Substitutions in a nanobody designed against a gamma-glutamylcyclotransferase AIG2-like protein

The target was a gamma-glutamylcyclotransferase AIG2-like domain-containing protein.

Target sequence: MEKRYYIAYGSNLNIRQMRMRCPSARIIGTAEIPGYGLLFKGSRTGSYLTIEPKEGVSVPVAVWETTEEDEAALDRYEGFPAFYYKAEMKLPIKGIRSGKIRSRKVYGYIMHEDRPHGIPSGYYVRTCLEGYRNFGFDEKILLEAVADSRRYCHEK

Starting nanobody, numbered sequentially along the chain: QVQLQESGGGLVQAGGSLRLSCAASGRISSRTILGWYRQAPGKERELVATILTDGNALYADSVRGRFTIARDNAKNTVYLQMNSLNPEDTAVYYCNAIGYDRELRRLAEYWGQGTQVTVSS

Here is the predicted structure of the unmutated complex.
């Protein structure tokens, strides 16, 4: 089966959670999505991370090698195509063990942009924050997105 | 639309140095991943060096310690300083940029046309 490379920027940075969702997926390394910012949007059932264009910032991501079965599980979890859509891009990837770089085509999930801003649960934020720590990402990126979500919602 | 133009390629003897430059035109975000790739005859194009949006540089093992990538945001230019060249470095070198394209409204990848570097023994 042909393998594909999945980029995670939210709760699937959490290695324990990702191993439960996609037991055969394998950590490849890390990358960044330039010119995109992290933000919380959602539905009546909760608010979750997405990415949208934002000048001057980048979003750090973990890269997983996934099988077709893993991708099908991710599609179900993300509510693809109704809640999140898939995007493909090519990024330089820093290998997790080797530190070596290699450019690869990747796919990720982006929430449809017409969803409203929302405030995430404390549990969801802690799950994502643990994921940031798993990969050594700058936690201020996540915490600023949380702070932004409160500002957007308090402007009412 | 962003256009990339490489310069600085040429013929050099083994042990020598070259400096490649890549000038960008058009609208490019200050947060852009810039890089250099190379393609030797009969081989696939490979990533040589990249400079991430935070300024961190990453290198292929084959060039680590010999090549240095640098970005000049004021001139909208990326450089590749190549020292201690050997015949295995002979390739066409391509400049690459990855960033958000406002007209396409998505992440886009841009390539230059390439510059030949030939290292004689």
């Amino acid at each position: 089966m042909e393998k594909r490379y999945y980029i995670a920027y939210g709760s699937n940075l959490n290695i324990r959670q990702m191993r439960m969702r996609c037991p055969s997926a394998r950590i490849i390394g890390t990358a960044e999505i330039p010119g995109y910012g992290l933000l919380f949007k959602g539905s009546r059932t909760g608010s979750y991370l997405t990415i949208e264009p934002k000048e001057g910032v980048s979003v750090p991501v973990a890269v997983w090698e996934t099988t077709e079965e893993d991708e099908a599980a991710l599609d179900r979890y993300e509510g693809f195509p109704a809640f999140y859509y898939k995007a493909e891009m090519k990024l330089p990837i820093k290998g997790i063990r080797s530190g070596k770089i290699r450019s690869r085509k990747v796919y990720g999930y982006i929430m449809h942009e017409d969803r409203p801003h929302g405030i995430p649960s404390g549990y969801y934020v802690r799950t994502c924050l643990e994921g940031y720590r798993n990969f050594g990402f700058d936690e201020k990126i996540l915490l600023e997105a949380v702070a932004d979500s409160r500002r957007y919602c308090h402007e009412k | 639309q962003v256009q990339l133009q490489e310069s600085g390629g040429g013929l050099v003897q083994a042990g020598g140095s070259l400096r490649l430059s890549c000038a960008a035109s058009g609208r490019i975000s200050s947060r852009t991943i810039l890089g250099w790739y190379r393609q030797a005859p009969g081989k696939e194009r490979e990533l040589v060096a990249t400079i991430l949006t935070d300024g961190n540089a990453l290198y292929a093992d084959s060039v680590r310690g010999r090549f240095t990538i640098a970005r000049d945001n004021a001139k909208n230019t990326v450089y590749l300083q190549m020292n201690s060249l050997n015949p295995e470095d002979t390739a066409v070198y391509y400049c690459n940029a990855i960033g958000y394209d406002r007209e396409l409204r998505r992440l886009a990848e841009y390539w230059g046309q390439g510059t030949q570097v030939t290292v004689s023994s």

All structures and binding outcomes here were computed, not measured.

The first candidate carried Thr53Ser in the binder's CDR2. Thr53 had hydrogen-bonded to target Glu32 and Ser58 and rested against Glu32 and Pro34. Here the substitution kept predicted binding steady, and the starting design stayed. Serine preserved the hydrogen bonds but lost the packing, as did binder Leu47 with target Pro92, suggesting that threonine's methyl group was dispensable.

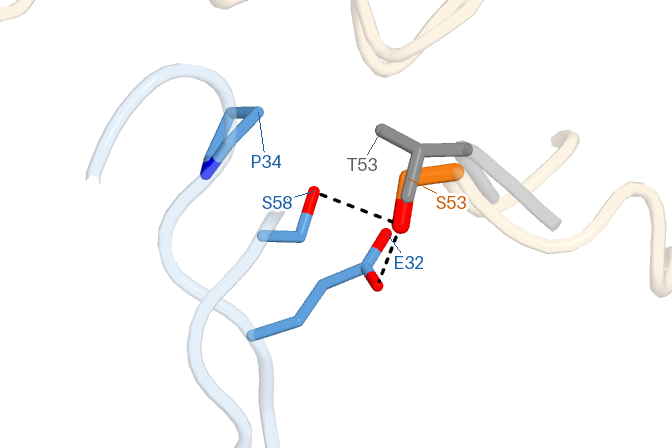
Thr53Ser beside target Glu32, Pro34 and Ser58, with the old side chain gray, the new one orange and target residues blue. These views use one predicted model apiece and draw its polar contacts as dashes; only those that persist from model to model count as bonds in the text.

Ile33Asn changed a CDR1 residue that lay against target Glu32, Pro34 and Pro92. The candidate was predicted to fall far short of the best design so far, and no reliable pose emerged. A polar amide was probably a poor partner for the two nonpolar proline rings.

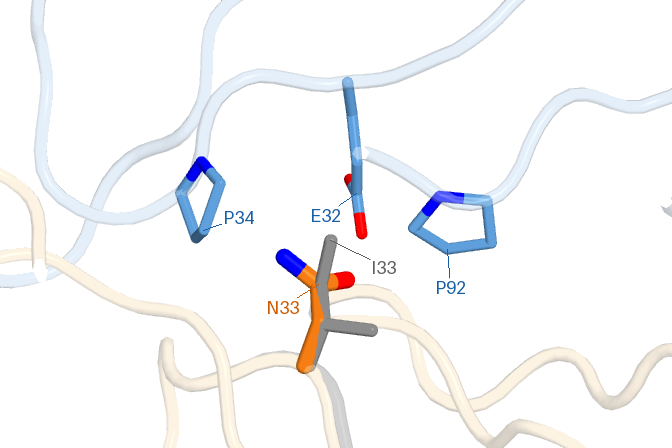
Ile33Asn laid onto the earlier design's pose, with target Glu32, Pro34 and Pro92.

In CDR3, Ile98Tyr replaced a side chain touching target Leu91. This made a much poorer binder in the prediction, again without a trustworthy pose. The aromatic ring may have been too bulky for the space.

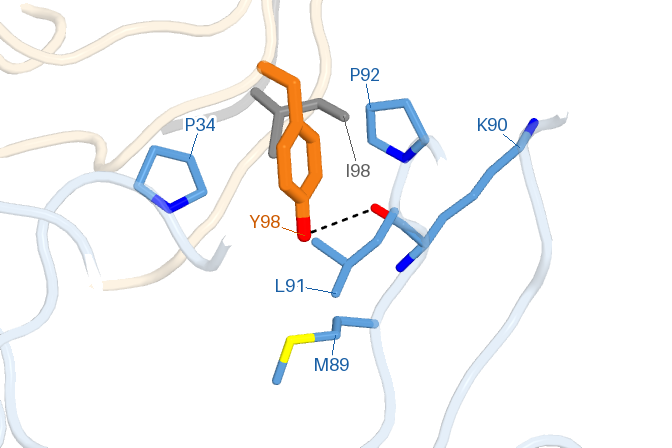
Ile98Tyr with target Pro34 and Met89 through Pro92.

Thr32Asp altered a CDR1 residue that only grazed target Pro34. The substitution lowered predicted binding. Aspartate also just grazed Pro34, and although binder Thr53 gained packing with target Ser58, binder Arg31, Ile33 and Ile98 lost contact with target Val57, Glu32 and Leu91, respectively. The charge may have unsettled the surrounding loops.

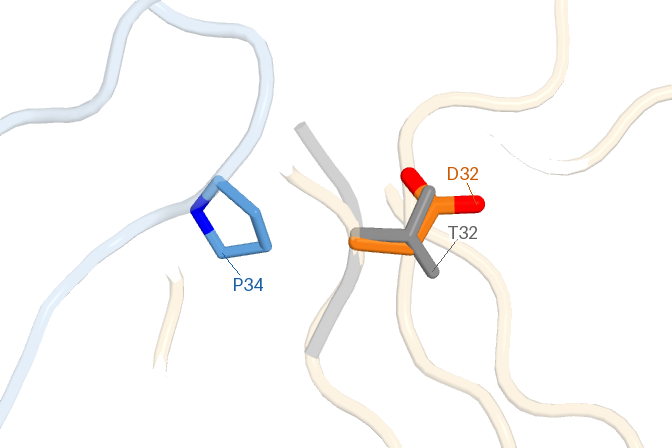
Thr32Asp near target Pro34.

Gly99Leu added a side chain in CDR3, where glycine had brushed target Pro34. The candidate outperformed the starting design in the prediction and became the best design so far. Leucine made no lasting target contact, and binder Leu107 lost its contact with target Tyr36, so the contacts did not explain the gain. Replacing flexible glycine may have steadied the loop.

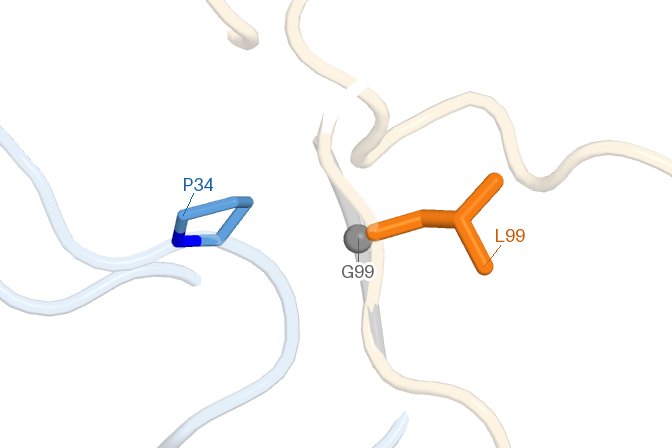
Gly99Leu near target Pro34.

The next candidate combined Thr53Ser and Asp54Ser in CDR2. Thr53 had hydrogen-bonded to target Glu32 and Ser58, while Asp54 had no consistent partner. The pair gave a far better predicted binder, and both were carried forward. Both serines bonded to Glu32 through their backbones, Ser54 added a side-chain bond, and Ser53 touched target Pro34. Binder Leu52 and Ile98 reached target Pro92, and binder Glu109 formed a salt bridge with target Lys90, though binder Ile33 left Glu32. Trading a negative charge for a hydroxyl near a glutamate plausibly helped, but Asp54Ser was never tested alone.

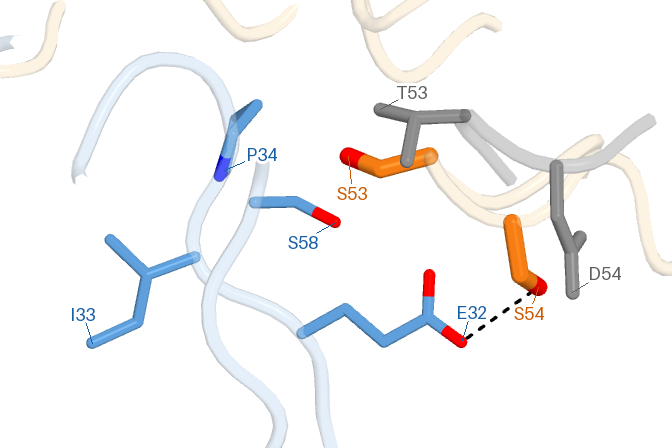
Thr53Ser and Asp54Ser with target Glu32, Ile33, Pro34 and Ser58.

Ser54Pro then replaced the serine whose backbone and side chain both bonded to target Glu32. Here predicted binding fell. Proline had no stable target contact, and binder Ser53 lost its backbone bond to Glu32, although binder Asn56 picked up a bond there. The likely reason was that proline has neither a backbone NH nor a hydroxyl to donate.

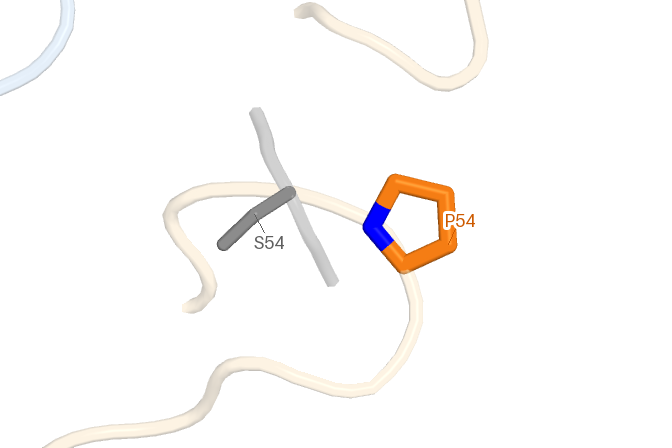
Ser54Pro with the old binder laid onto the new pose and no target residue close enough to draw.

Leu52Ile in CDR2 came together with Ile98Pro in CDR3. Leu52 had leaned on target Glu32 and Pro92, and Ile98 on Leu91 and Pro92. The candidate was predicted to trail the best design so far by a wide margin, and its pose was uncertain. Altered branching or a proline-constrained backbone could each have spoiled the fit around Pro92.

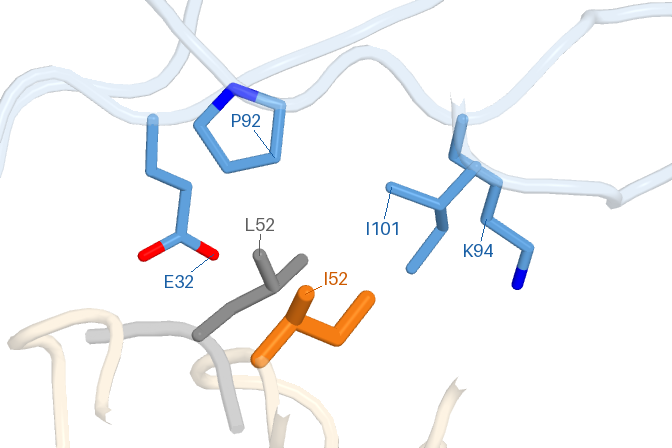
Leu52Ile with target Glu32, Pro92, Lys94 and Ile101.

Arg27Lys exchanged a CDR1 residue that had no regular target contact. The modelled binder was on par with the best design so far, and arginine stayed. Lysine found no partner either, so this charge-preserving swap apparently changed little.

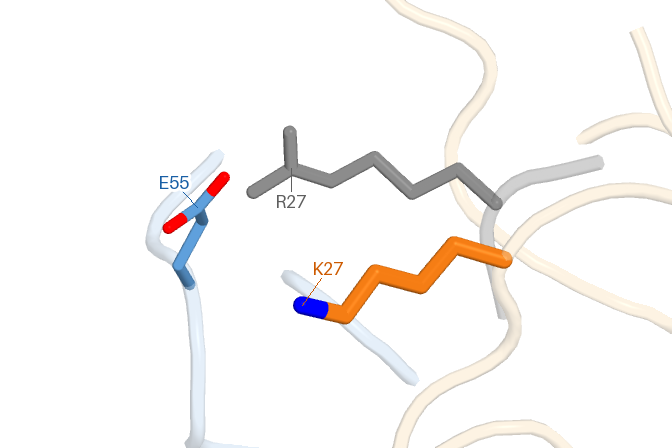
Arg27Lys near target Glu55.

Ser54Val was paired with Arg106Leu in CDR3. Ser54 had hydrogen-bonded to target Glu32, while Arg106 only skimmed target Tyr36. Together they sharply lowered predicted binding and left no dependable pose. Valine's lack of a hydroxyl for Glu32 was a plausible cause, but its effect could not be separated from that of Arg106Leu.

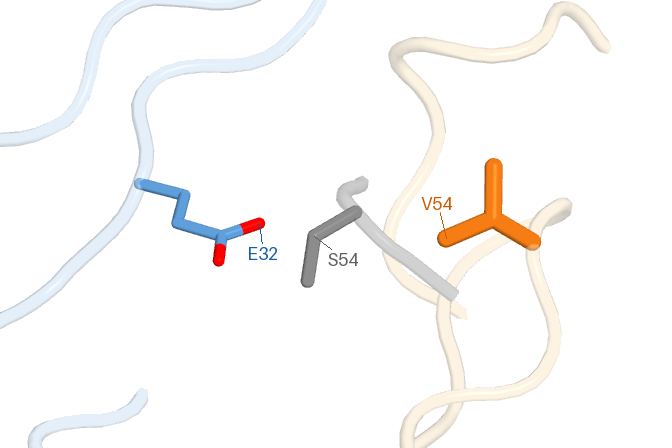
Ser54Val laid onto the earlier design's pose, with target Glu32.

Arg31Asp reversed a charge in CDR1, where arginine had bonded to the backbone of target Gly56 and lain against Gly56 and Val57. The candidate was predicted to outperform the best design so far and took its place. Aspartate nestled against target Gly35 and Gly56 and bonded to both backbones, while binder Ser29 gained contact with target Glu55. Glycines leave their backbones accessible, which probably suited a short hydrogen-bond acceptor.

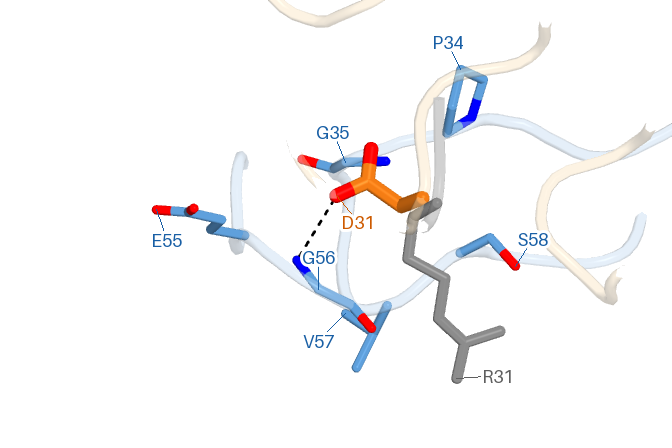
Arg31Asp with target Pro34, Gly35 and Glu55 through Ser58.

Ser29Gln lengthened the CDR1 residue now touching target Glu55. Expected binding was about the same, and serine was retained. Glutamine made the same contact, so its extra reach seemed to add nothing.

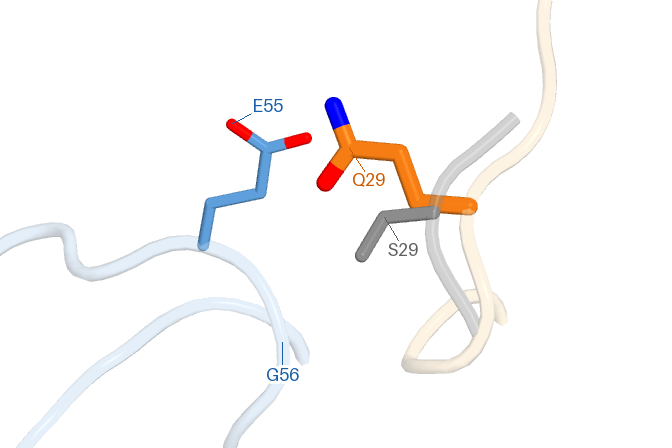
Ser29Gln beside target Glu55 and Gly56.

Ile33Leu in CDR1 was combined with Leu58Lys in CDR2. Ile33 had sat against target Pro34 and Pro92, and Leu58 against target Lys94 and Ile101. Here predicted binding dropped steeply, and the binder could not be placed with confidence. Leucine might have fitted the prolines less well, or the new lysine might have been repelled by Lys94; neither was tested separately.

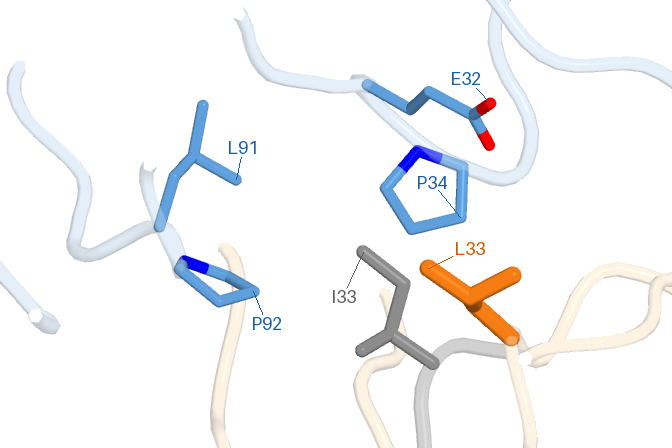
Ile33Leu with target Glu32, Pro34, Leu91 and Pro92.

Ser53Thr and Leu99Gly restored two starting residues. Ser53 had bonded to target Glu32 through its backbone, and Leu99 had no persistent contact. The candidate underperformed the best design so far in the prediction. Threonine recovered its bonds to target Glu32 and Ser58 and its packing, glycine again brushed Pro34, and binder Ile33 regained Glu32. However, binder Ser29, Asp31 and Thr50 lost interactions with target Glu55, Gly35 and Pro92, respectively. The earlier single substitutions pointed toward the loss of Leu99 as the cause, though they were made in a different background.

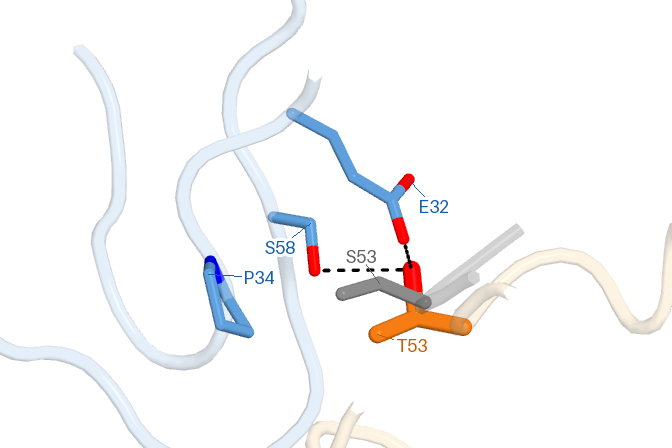
Ser53Thr with target Glu32, Pro34 and Ser58.

Thr50Asn changed a CDR2 residue resting on target Pro92. The result was a far weaker predicted binder. Asparagine touched both Pro92 and target Ile101, but binder framework residue Tyr37 lost its hydrogen bond and packing with target Ser103. An amide in this nonpolar patch may have shifted the binder away from Ser103.

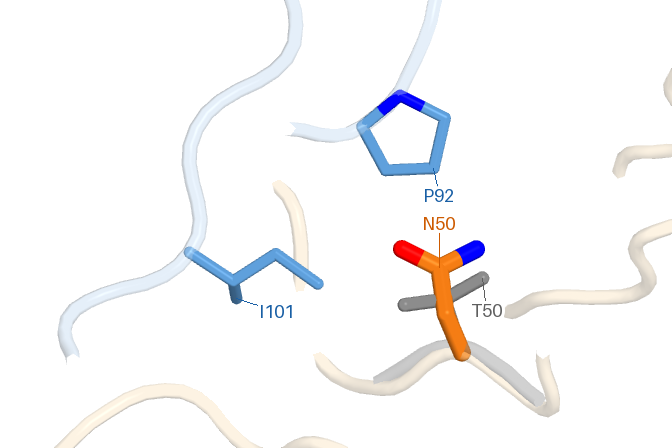
Thr50Asn with target Pro92 and Ile101.

Arg27Lys was tried again, now that binder Arg27 formed a salt bridge with target Glu55. Predicted binding held level, and arginine remained. Lysine did not keep the bridge, which suggested that it contributed little.

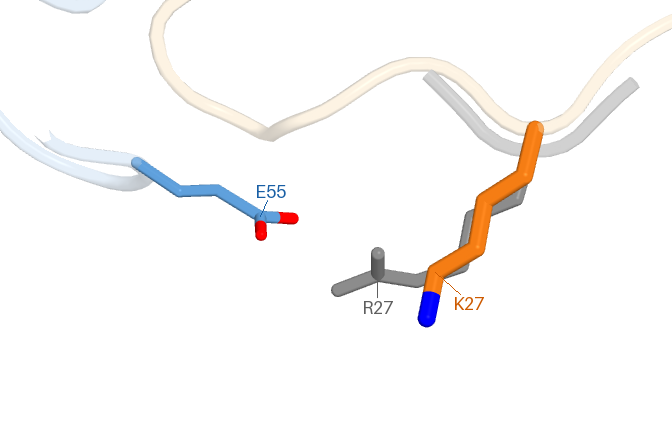
Arg27Lys and target Glu55.

Ile98Tyr also returned, with binder Ile98 now lying against target Pro92. The candidate was computed to fall well below the best design so far. Tyrosine touched target Lys90 and Pro92 and hydrogen-bonded to Ser103, but binder Tyr37 and Thr50 lost their packing with Ser103 and Pro92. The ring probably made its own contacts by crowding out its neighbors.

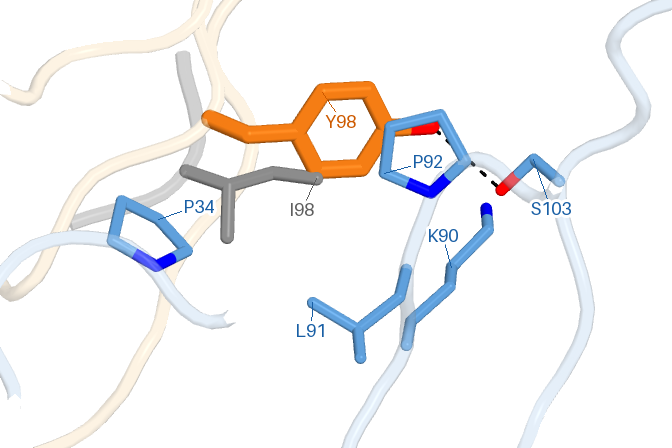
Ile98Tyr with target Pro34, Lys90, Leu91, Pro92 and Ser103.

The best design overall carried Arg31Asp, Thr53Ser, Asp54Ser and Gly99Leu. It was predicted to bind far better than the start, with a confidently modelled interface.

Final sequence: QVQLQESGGGLVQAGGSLRLSCAASGRISSDTILGWYRQAPGKERELVATILSSGNALYADSVRGRFTIARDNAKNTVYLQMNSLNPEDTAVYYCNAILYDRELRRLAEYWGQGTQVTVSS

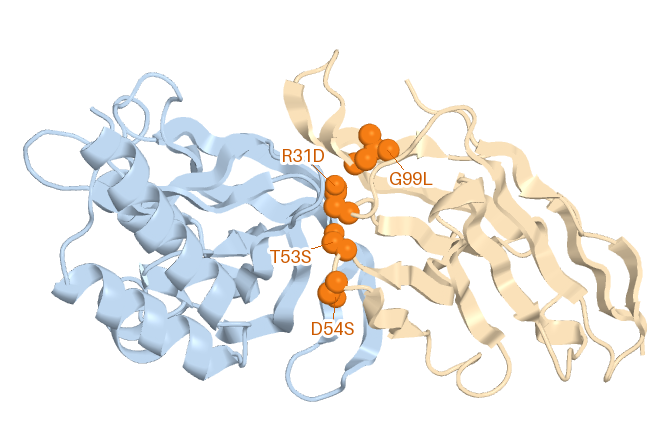
The final complex, with the target pale blue, the binder pale orange and side chains that differ from the start as orange spheres.

The predictions favored compact, largely nonpolar side chains against the target's strands: binder Ile33, Leu47, Thr50, Leu52 and Ile98 around target Pro92, with Ile33 also covering Pro34 and binder Leu58 meeting Lys94 and Ile101. For target Glu32, they favored small hydrogen-bond donors at binder positions 53 and 54. They also preferred aspartate at binder 31 for the Gly35 and Gly56 backbones, and leucine over glycine at binder 99. Binder Tyr37 on target Ser103, Tyr100 and Leu107 on Tyr36, and the salt bridges from Arg102 to Glu55 and Glu109 to Lys90 completed the main contacts, though none of these residues was substituted. Binder positions 27 and 29 tolerated the changes tried. The predictions argued against asparagine at binder 33 or 50, aspartate at 32, proline at 54 and a bulky aromatic at 98, and against gaining new contacts at the expense of those around target Pro92 and Ser103.